Biochemist: The target is the small subunit of 3-phenylpropionate/cinnamic acid dioxygenase from Rhodobacterales.

Target sequence: MAVTASSEKTAAVQRVHDRYDAMVRRLIFTRTASLSEQALNAEIEPVLAAEARLLDARAFEQWQAMLSDEMQFWVPVHPDDHPAKDQALIYDDRRRLSERVAHFFDPQAWAVVAPDPLTIRQIGAVEAWDVGTEIIATAPIALLHVRRGAPVKLTGREILSLERNGAGFLITSKTLILPELALSTPHLGWII

Starting minibinder: DDFEEFLESDDFEDFLRENFGDDFGFEDGDIDLDDIDDEEFEDGLDRHWHKFYRVFRRWLRRR

Structure prediction before any mutation:
Amino acid sequence: MAVTASSEKTAAVQRVHDRYDAMVRRLIFTRTASLSEQALNAEIEPVLAAEARLLDARAFEQWQAMLSDEMQFWVPVHPDDHPAKDQALIYDDRRRLSERVAHFFDPQAWAVVAPDPLTIRQIGAVEAWDVGTEIIATAPIALLHVRRGAPVKLTGREILSLERNGAGFLITSKTLILPELALSTPHLGWII
Amino acid sequence: DDFEEFLESDDFEDFLRENFGDDFGFEDGDIDLDDIDDEEFEDGLDRHWHKFYRVFRRWLRRR
């Protein structure tokens, strides 16, 4: 028995593969990119600062308003992974991200993990590039997570893609490289 | 291209029957991908991508 395919079905396969490839290309791009554009860095720094502040304030509705509908969020096991073939610690589309946020307010989940954690995100120097089709940005990041006096601190690097939206920006993807997760595996639900 | 050839292969037909079967009625006979809505096909691929890609890579090594 044979399956007949159209050019449109082949194109769909290519589009899904391309979305996964784009996450890897953004990550690889930041490793070898030349000096970033200082004026663009200054435009992007407030966006990343606002994202971090909103997340730390647990202002998740306002944070979600910063995201495109096609947002992809990726935390690889290893920095050299490919999300099309390697399983990630976390890989969320926009819908799955929204579901994770909703669980922060679930009374059943709250009773298991109360009290609410305190988080602080420290963002290092922001580098950004306009690559024609999107803006790619990166910064070192440290995430402190405290619940009942047992702090967890993770350090690493965030890589984002953004698009202009009117006078502002929407975040279209975020990758977190967190090397310490290979050494210990904290509860991952708070990592955004 | 390789994806086009793979989508016409027996390996891909098996993948479809295992992962899409309930939604698209692939019990008997030939599968015509044009009978599947383009958006539903892409969504199904996305949901099952790791299985799809593993089958594709295995097929690619054998041919």

Structural biologist: All the structures and effects on binding we discuss are computed predictions, not laboratory measurements.

Biochemist: What happens to binding if the first round changes the binder's aspartate 43 to glutamine?

Structural biologist: Predicted binding is roughly unchanged. Neither side chain makes a lasting contact with the target from this spot on helix 3, so the charge seems to matter little here. The starting design stays.

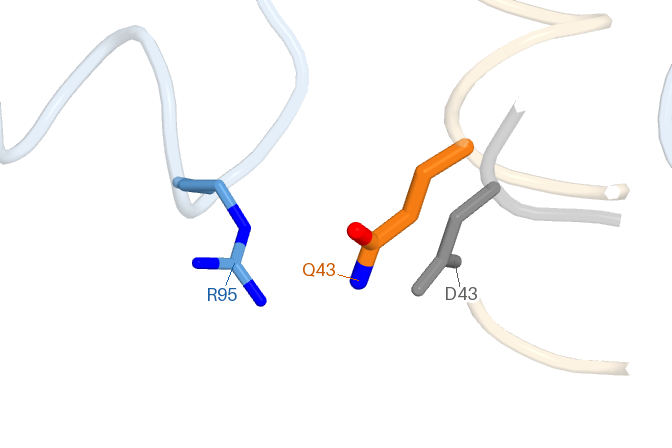
Aspartate 43 to glutamine, with the old side chain gray, the new one orange and the target's Arg95 blue. Only one of the repeated predictions is pictured each time, with dashes for its possible hydrogen bonds; only those that persist from model to model count as bonds in the text.

Biochemist: How does leucine 45 to phenylalanine affect the thermodynamic favourability of binding?

Structural biologist: It goes down in the prediction, so leucine stays. Leu45, on helix 3, rests against the target's Val13. The ring reaches the target's Val16 too, but the binder's Trp49 loses its contact with Val13. A rigid aromatic group may crowd this patch.

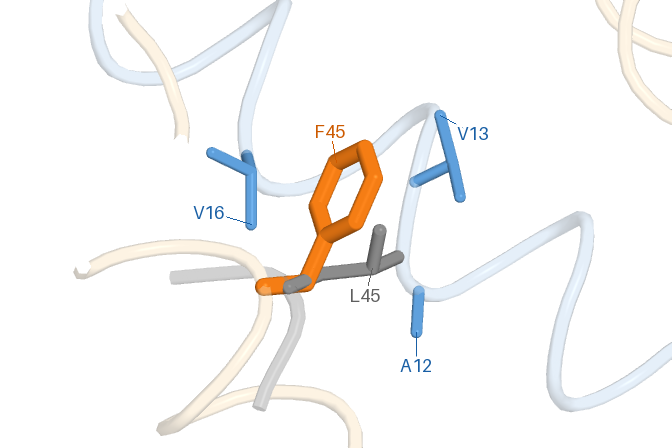
Leucine 45 to phenylalanine, with the target's Ala12, Val13 and Val16.

Biochemist: How would you rate glutamate 8 to methionine?

Structural biologist: Most likely neutral for predicted binding, and it isn't kept. The binder's Glu8, on helix 1, only grazes the target's Val3 and Ala5, and methionine finds no stable partner for its hydrophobic side chain.

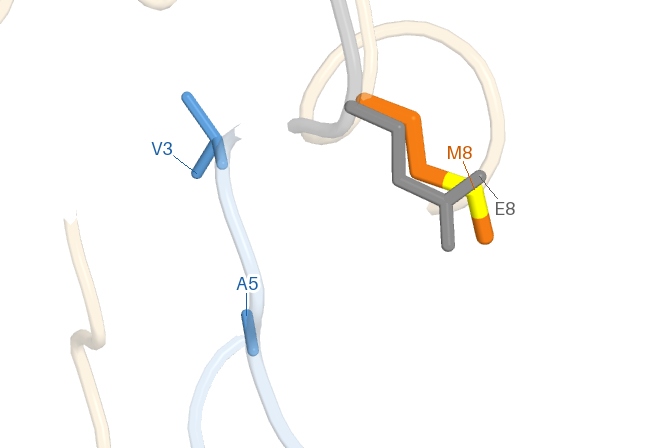
Glutamate 8 to methionine, with the target's Val3 and Ala5.

Biochemist: Are leucine 33 to phenylalanine and aspartate 34 to proline tolerated together without loss of affinity?

Structural biologist: Yes, with predicted affinity about the same, though neither is carried forward. In the binder's loop, Leu33 lies against the target's Val3, Thr4, Ala5 and Lys9, making backbone hydrogen bonds to Thr4 and Lys9, while Asp34 hydrogen-bonds to the target's Ser6. Phenylalanine keeps only the Lys9 packing, and proline just brushes that lysine. The grip on the target's N-terminal tail appears to be worth little.

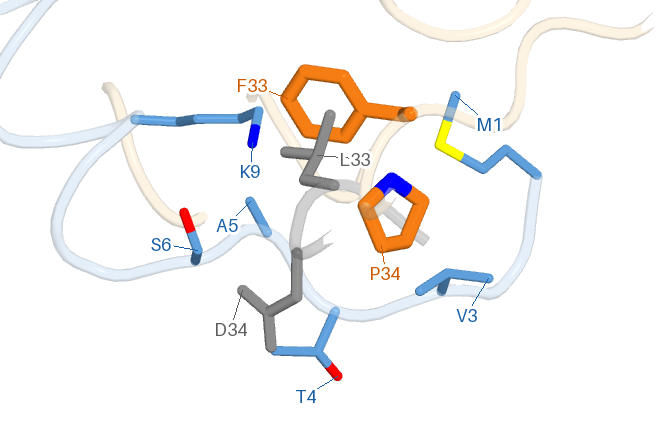
Leucine 33 to phenylalanine and aspartate 34 to proline, with the target's Val3, Thr4, Ser6 and Lys9.

Biochemist: What happens if we go with isoleucine 31 to methionine?

Structural biologist: Very little changes in modelled binding, so isoleucine stays. This loop residue contacts the target's Val3 and pairs backbones with its Thr4. Methionine only skims the tail, and the binder's Leu33 and Asp34 lose hydrogen bonds there too, again at no apparent cost.

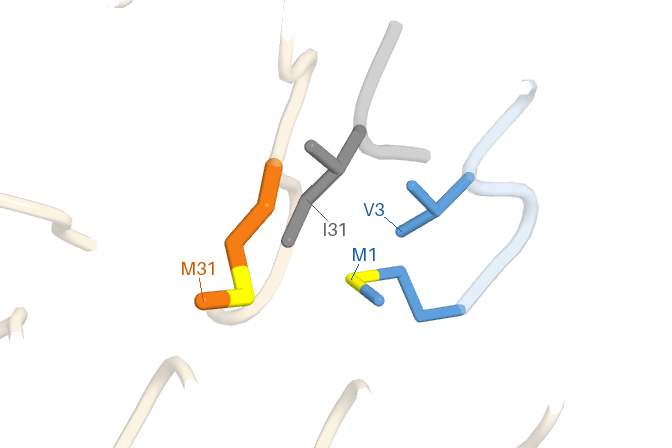
Isoleucine 31 to methionine, with the target's Met1 and Val3.

Biochemist: Does glutamate 13 to leucine make binding more or less favourable?

Structural biologist: Computed binding is essentially unaffected, and the replacement is dropped. Glu13, on helix 2, leans on the target's Met1 and Val3. Leucine holds neither, and the binder's Phe12 and Ile31 also let go of Val3, consistent with a dispensable contact.

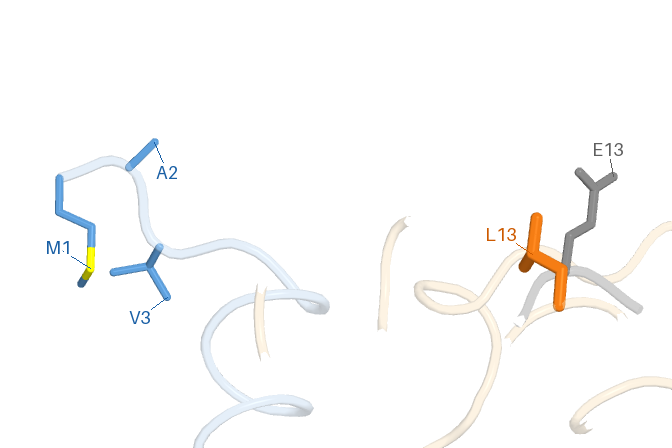
Glutamate 13 to leucine, with the target's Met1, Ala2 and Val3.

Biochemist: Rate leucine 45 to methionine together with aspartate 46 to glutamine.

Structural biologist: Beneficial, the prediction says, and this becomes the best design so far. On helix 3, flexible Met45 keeps the contact with the target's Val13. Position 46 trades a salt bridge with the target's Arg19 and a hydrogen bond to its Tyr20 for a hydrogen bond to its Gln72 and packing against its Tyr91. The binder's Asp34 also gains a salt bridge with the target's Lys9. Glutamine's longer, neutral side chain may suit this site, but neither replacement can be credited alone.

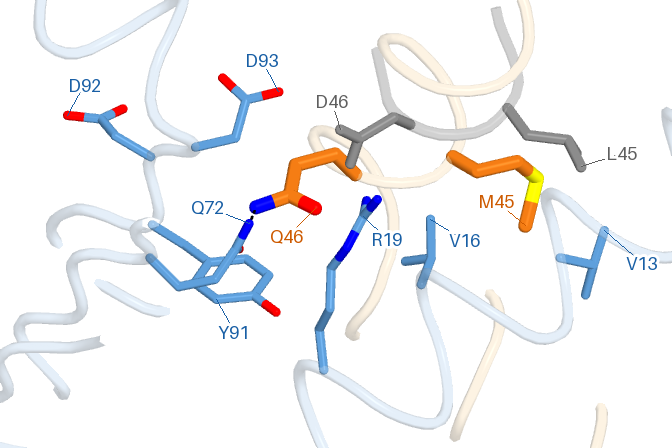
Leucine 45 to methionine and aspartate 46 to glutamine, with the target's Val13, Arg19, Gln72 and Tyr91.

Biochemist: Does that design tolerate tryptophan 49 to methionine with histidine 50 to threonine?

Structural biologist: No, predicted affinity falls sharply, and both are discarded. Trp49, on helix 3, covers the target's Val16, His17, Tyr20 and Tyr91, whereas methionine reaches only Val16 and Tyr20. Position 50 swaps packing against the target's Gln87 for a hydrogen bond to its Pro83 backbone. The binder's Asp34 and Asp43 lose salt bridges as well, so the damage may be spread around, and I can't assign it to either replacement.

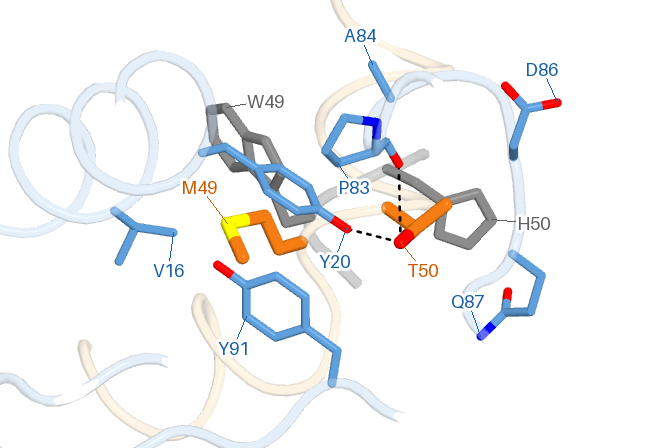
Tryptophan 49 to methionine and histidine 50 to threonine, with the target's Val16, Tyr20, Pro83, Gln87 and Tyr91.

Biochemist: What happens to binding with glutamate 13 to glutamine plus aspartate 43 to glutamine?

Structural biologist: It is predicted to improve, and both are carried forward. In the design entering this round, Asp43 forms salt bridges with the target's Arg95 and Arg96 but also sits near its negatively charged Asp93. Afterwards neither glutamine has a steady contact, helix 2 loses its packing on the target's tail, and the pose shifts, with the binder's Gln46 hydrogen-bonding to the target's Tyr20. Relief of repulsion may contribute, although the same replacement at 43 is neutral in the starting design, and the contacts don't settle the cause.

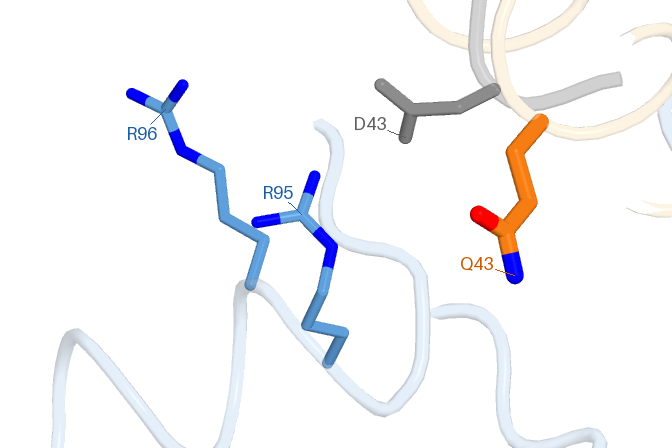
Aspartate 43 to glutamine, with the target's Arg95 and Arg96.

Biochemist: How is the favourability of binding affected by glutamine 46 to glutamate and tyrosine 53 to leucine?

Structural biologist: It drops in the model, so neither is kept. Gln46 hydrogen-bonds to the target's Arg19 and Tyr20. Glutamate makes a salt bridge with that arginine and adds other contacts, but puts a negative charge beside the target's Asp93. Further along helix 3, Tyr53 touches the target's His17, Ala84 and Lys85, and leucine retains only Ala84. Either the repulsion or the lost aromatic surface could be responsible.

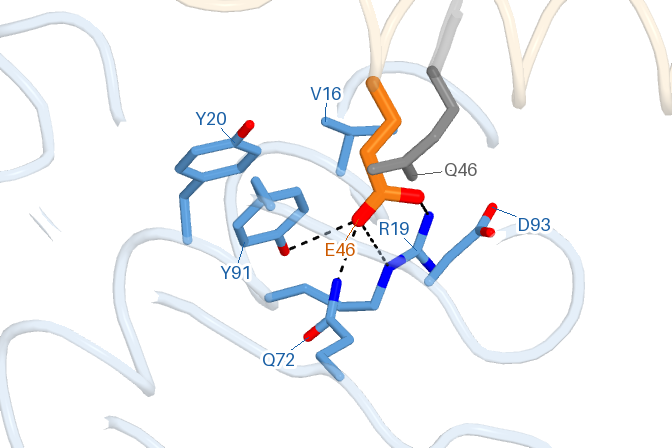
Glutamine 46 to glutamate, with the target's Arg19, Tyr20, Gln72 and Asp93.

Biochemist: How do you rate leucine 33 to glutamate with phenylalanine 41 to tryptophan?

Structural biologist: Most likely harmful to predicted binding, and the pair is set aside. Phe41, on helix 3, nestles against the target's Lys9, Ala12 and Val13. Tryptophan touches Lys9 and hydrogen-bonds to its backbone but leaves the two hydrophobic residues, perhaps because it is too large. Position 33 loses its backbone hydrogen bond to that lysine, and the binder's Leu7 comes away from the target's Lys9 and Val13.

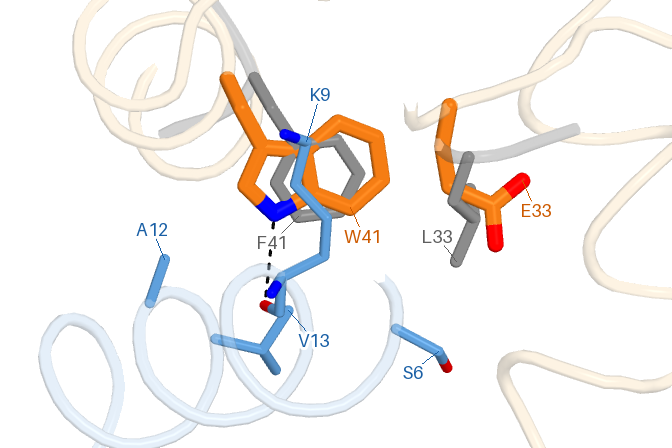
Leucine 33 to glutamate and phenylalanine 41 to tryptophan, with the target's Ser6, Lys9, Ala12 and Val13.

Biochemist: Is tryptophan 49 to alanine tolerated without loss of affinity?

Structural biologist: Yes, and predicted affinity even improves, making this the best design so far. Trp49 spans the target's Val13, Val16, His17, Tyr20 and Ala84, whereas alanine touches only its Tyr91. But the pose shifts: the binder's Met45 reaches the target's Val16, Gln46 exchanges the target's Tyr20 for Gln72 as a hydrogen-bond partner, and Leu7 meets the target's Ala5. I infer that a very small side chain lets helix 3 settle in a way that tryptophan or methionine may not allow.

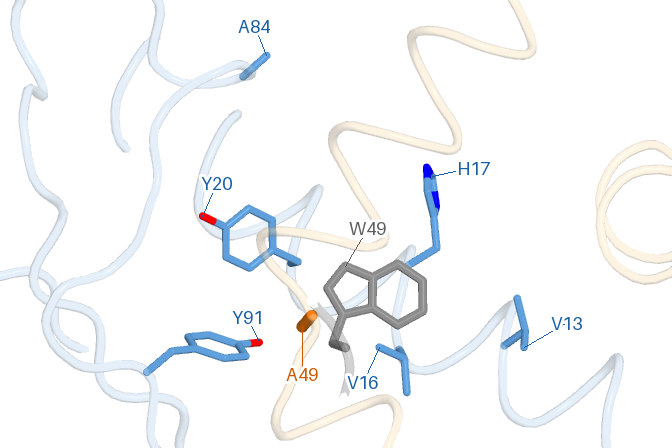
Tryptophan 49 to alanine, with the target's Val13, Val16, His17, Tyr20, Ala84 and Tyr91.

Biochemist: What happens if we go with glutamate 42 to tryptophan?

Structural biologist: Predicted binding gets much weaker, so glutamate stays. From helix 3, Glu42 rests on the target's Ala12 and forms salt bridges with its Arg15 and Arg19. The variant can't be placed reliably, so its contacts are unknown, but a bulky neutral ring presumably can't stand in for a carboxylate paired with two arginines.

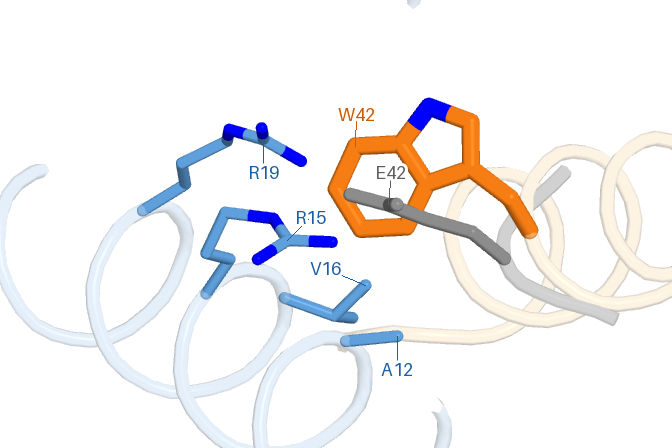
Glutamate 42 to tryptophan, laid onto the earlier design's pose, with the target's Ala12, Arg15 and Arg19.

Biochemist: How does binding respond to glutamate 8 to serine plus phenylalanine 41 to aspartate?

Structural biologist: It is computed to be far less favourable, and neither is kept. No trustworthy pose emerges. The binder's Glu8 hardly meets the target, so the likelier cause is putting a charge where Phe41 covers the target's hydrophobic Ala12 and Val13, though this round doesn't isolate that.

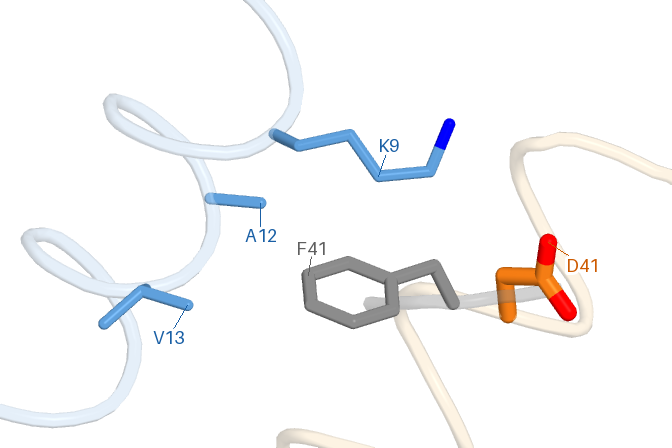
Phenylalanine 41 to aspartate, laid onto the earlier design's pose, with the target's Lys9, Ala12 and Val13.

Biochemist: Rate glutamate 4 to tyrosine with phenylalanine 41 to methionine.

Structural biologist: Very harmful, by the prediction, so both are dropped. Glu4, on helix 1, only grazes the target's Thr10, and the variant's placement is again uncertain. Methionine is hydrophobic but lacks the flat ring. Three different replacements at 41 accompany losses, suggesting that phenylalanine's shape matters, although each comes with a second change.

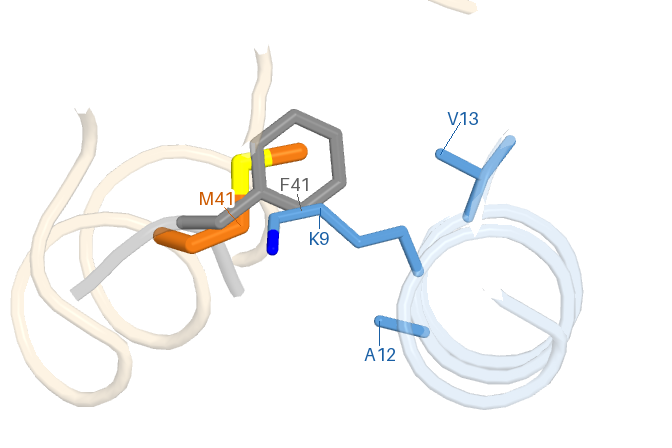
Phenylalanine 41 to methionine, laid onto the earlier design's pose, with the target's Lys9, Ala12 and Val13.

Biochemist: Does the binder tolerate glutamate 8 to lysine?

Structural biologist: Yes, with expected affinity about unchanged, so the best design so far stands. Glutamate skims the target's Val3 and Thr4, and lysine makes no lasting contact. Tolerance of a charge reversal suggests that this position lies outside the working interface.

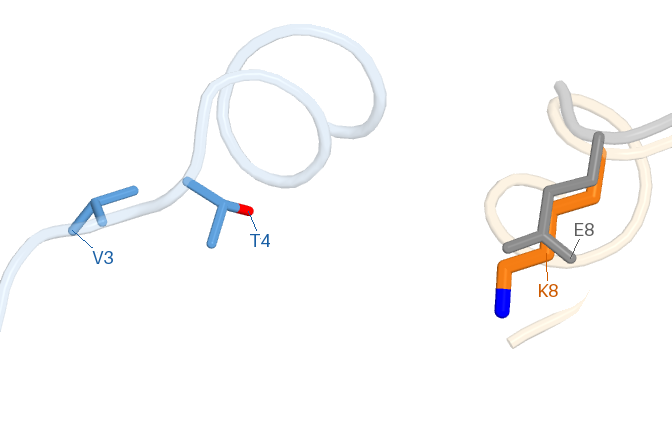
Glutamate 8 to lysine, with the target's Val3 and Thr4.

Biochemist: What happens with leucine 7 to tyrosine and glutamate 8 to glutamine?

Structural biologist: Modelled binding gets weaker, and neither is kept. Leu7, on helix 1, fits against the target's Ala5, Thr10 and Val13. Tyrosine loses Ala5, position 8 stays marginal, and the binder's Gln46 loses its hydrogen bond to the target's Arg19. The larger, more polar ring may disturb how the helices sit.

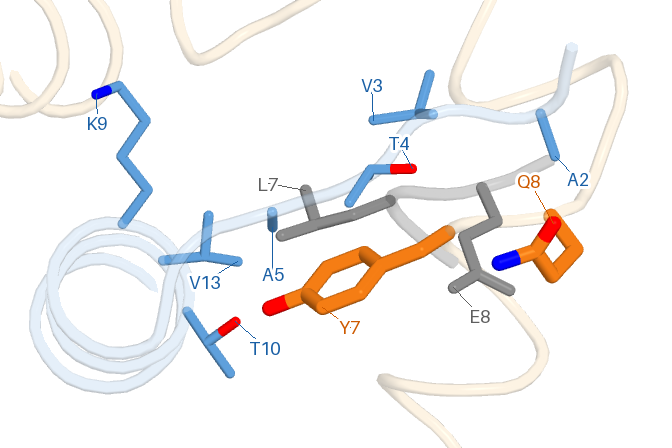
Leucine 7 to tyrosine and glutamate 8 to glutamine, with the target's Val3, Ala5, Thr10 and Val13.

Biochemist: How do leucine 33 to tryptophan and tyrosine 53 to phenylalanine affect the favourability of binding?

Structural biologist: It falls steeply in the prediction, so both are discarded. Tyr53 lies against the target's His17, Tyr20, Asp21, Val24 and Ala84, and hydrogen-bonds to Asp21. Phenylalanine, lacking the hydroxyl, loses Asp21 and Val24 and picks up the target's Val16. Trp33 adds packing on the target's tail and Lys9, while the binder's Met45, Gln46 and Ala49 lose the target's Val16, Gln72 and Tyr91, respectively. Either the missing hydroxyl or the bulkier loop could unseat helix 3.

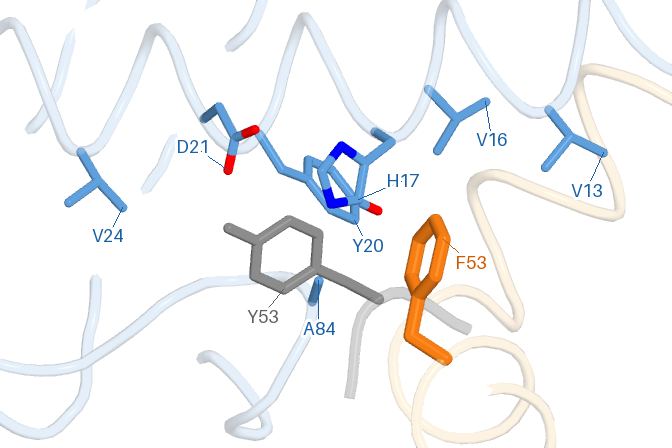
Tyrosine 53 to phenylalanine, with the target's His17, Tyr20, Asp21, Val24 and Ala84.

Biochemist: Which design is best overall?

Structural biologist: The one combining glutamate 13 to glutamine, aspartate 43 to glutamine, leucine 45 to methionine, aspartate 46 to glutamine and tryptophan 49 to alanine. It is predicted to bind far better than the start, with a confidently modelled interface.

Its sequence: DDFEEFLESDDFQDFLRENFGDDFGFEDGDIDLDDIDDEEFEQGMQRHAHKFYRVFRRWLRRR

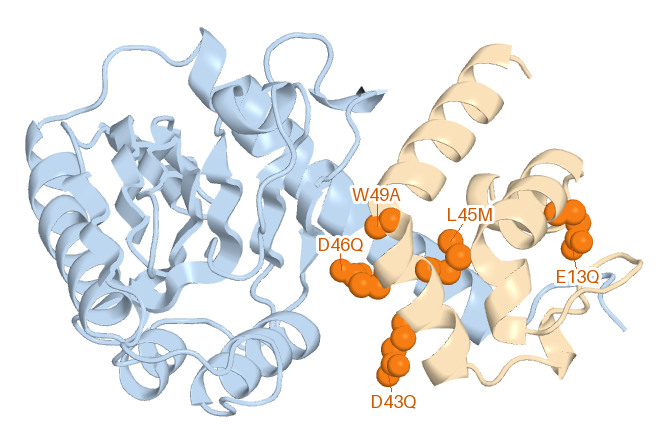
The whole final complex, with the target pale blue, the binder pale orange and side chains that differ from the start as orange spheres.

Biochemist: So what does this target want from a binder?

Structural biologist: The predictions favour hydrophobic cover around the target's Ala12, Val13, Val16 and His17, supplied by the binder's Phe3 and Leu7 on helix 1 and Phe41, Met45, Phe52 and Phe56 on helix 3. Beside that patch they favour glutamate at 42 for the target's Arg15 and Arg19, neutral glutamines at 43 and 46 near its Asp93, a small residue at 49, and tyrosine at 53 reaching its Asp21. The preferences at 42 and 49 rest on single replacements, whereas those at 41, 43, 46 and 53 come from pairs, and positions 3, 52 and 56 are untested.

The predictions argue against giving up the acid at 42, replacing Phe41 or Tyr53, or putting aromatic rings at 7 or 45. They show little to gain at binder position 8 or along the target's N-terminal tail. And they don't always favour the side chain that touches the most: at 49, alanine does better than tryptophan, apparently by letting its neighbours fit.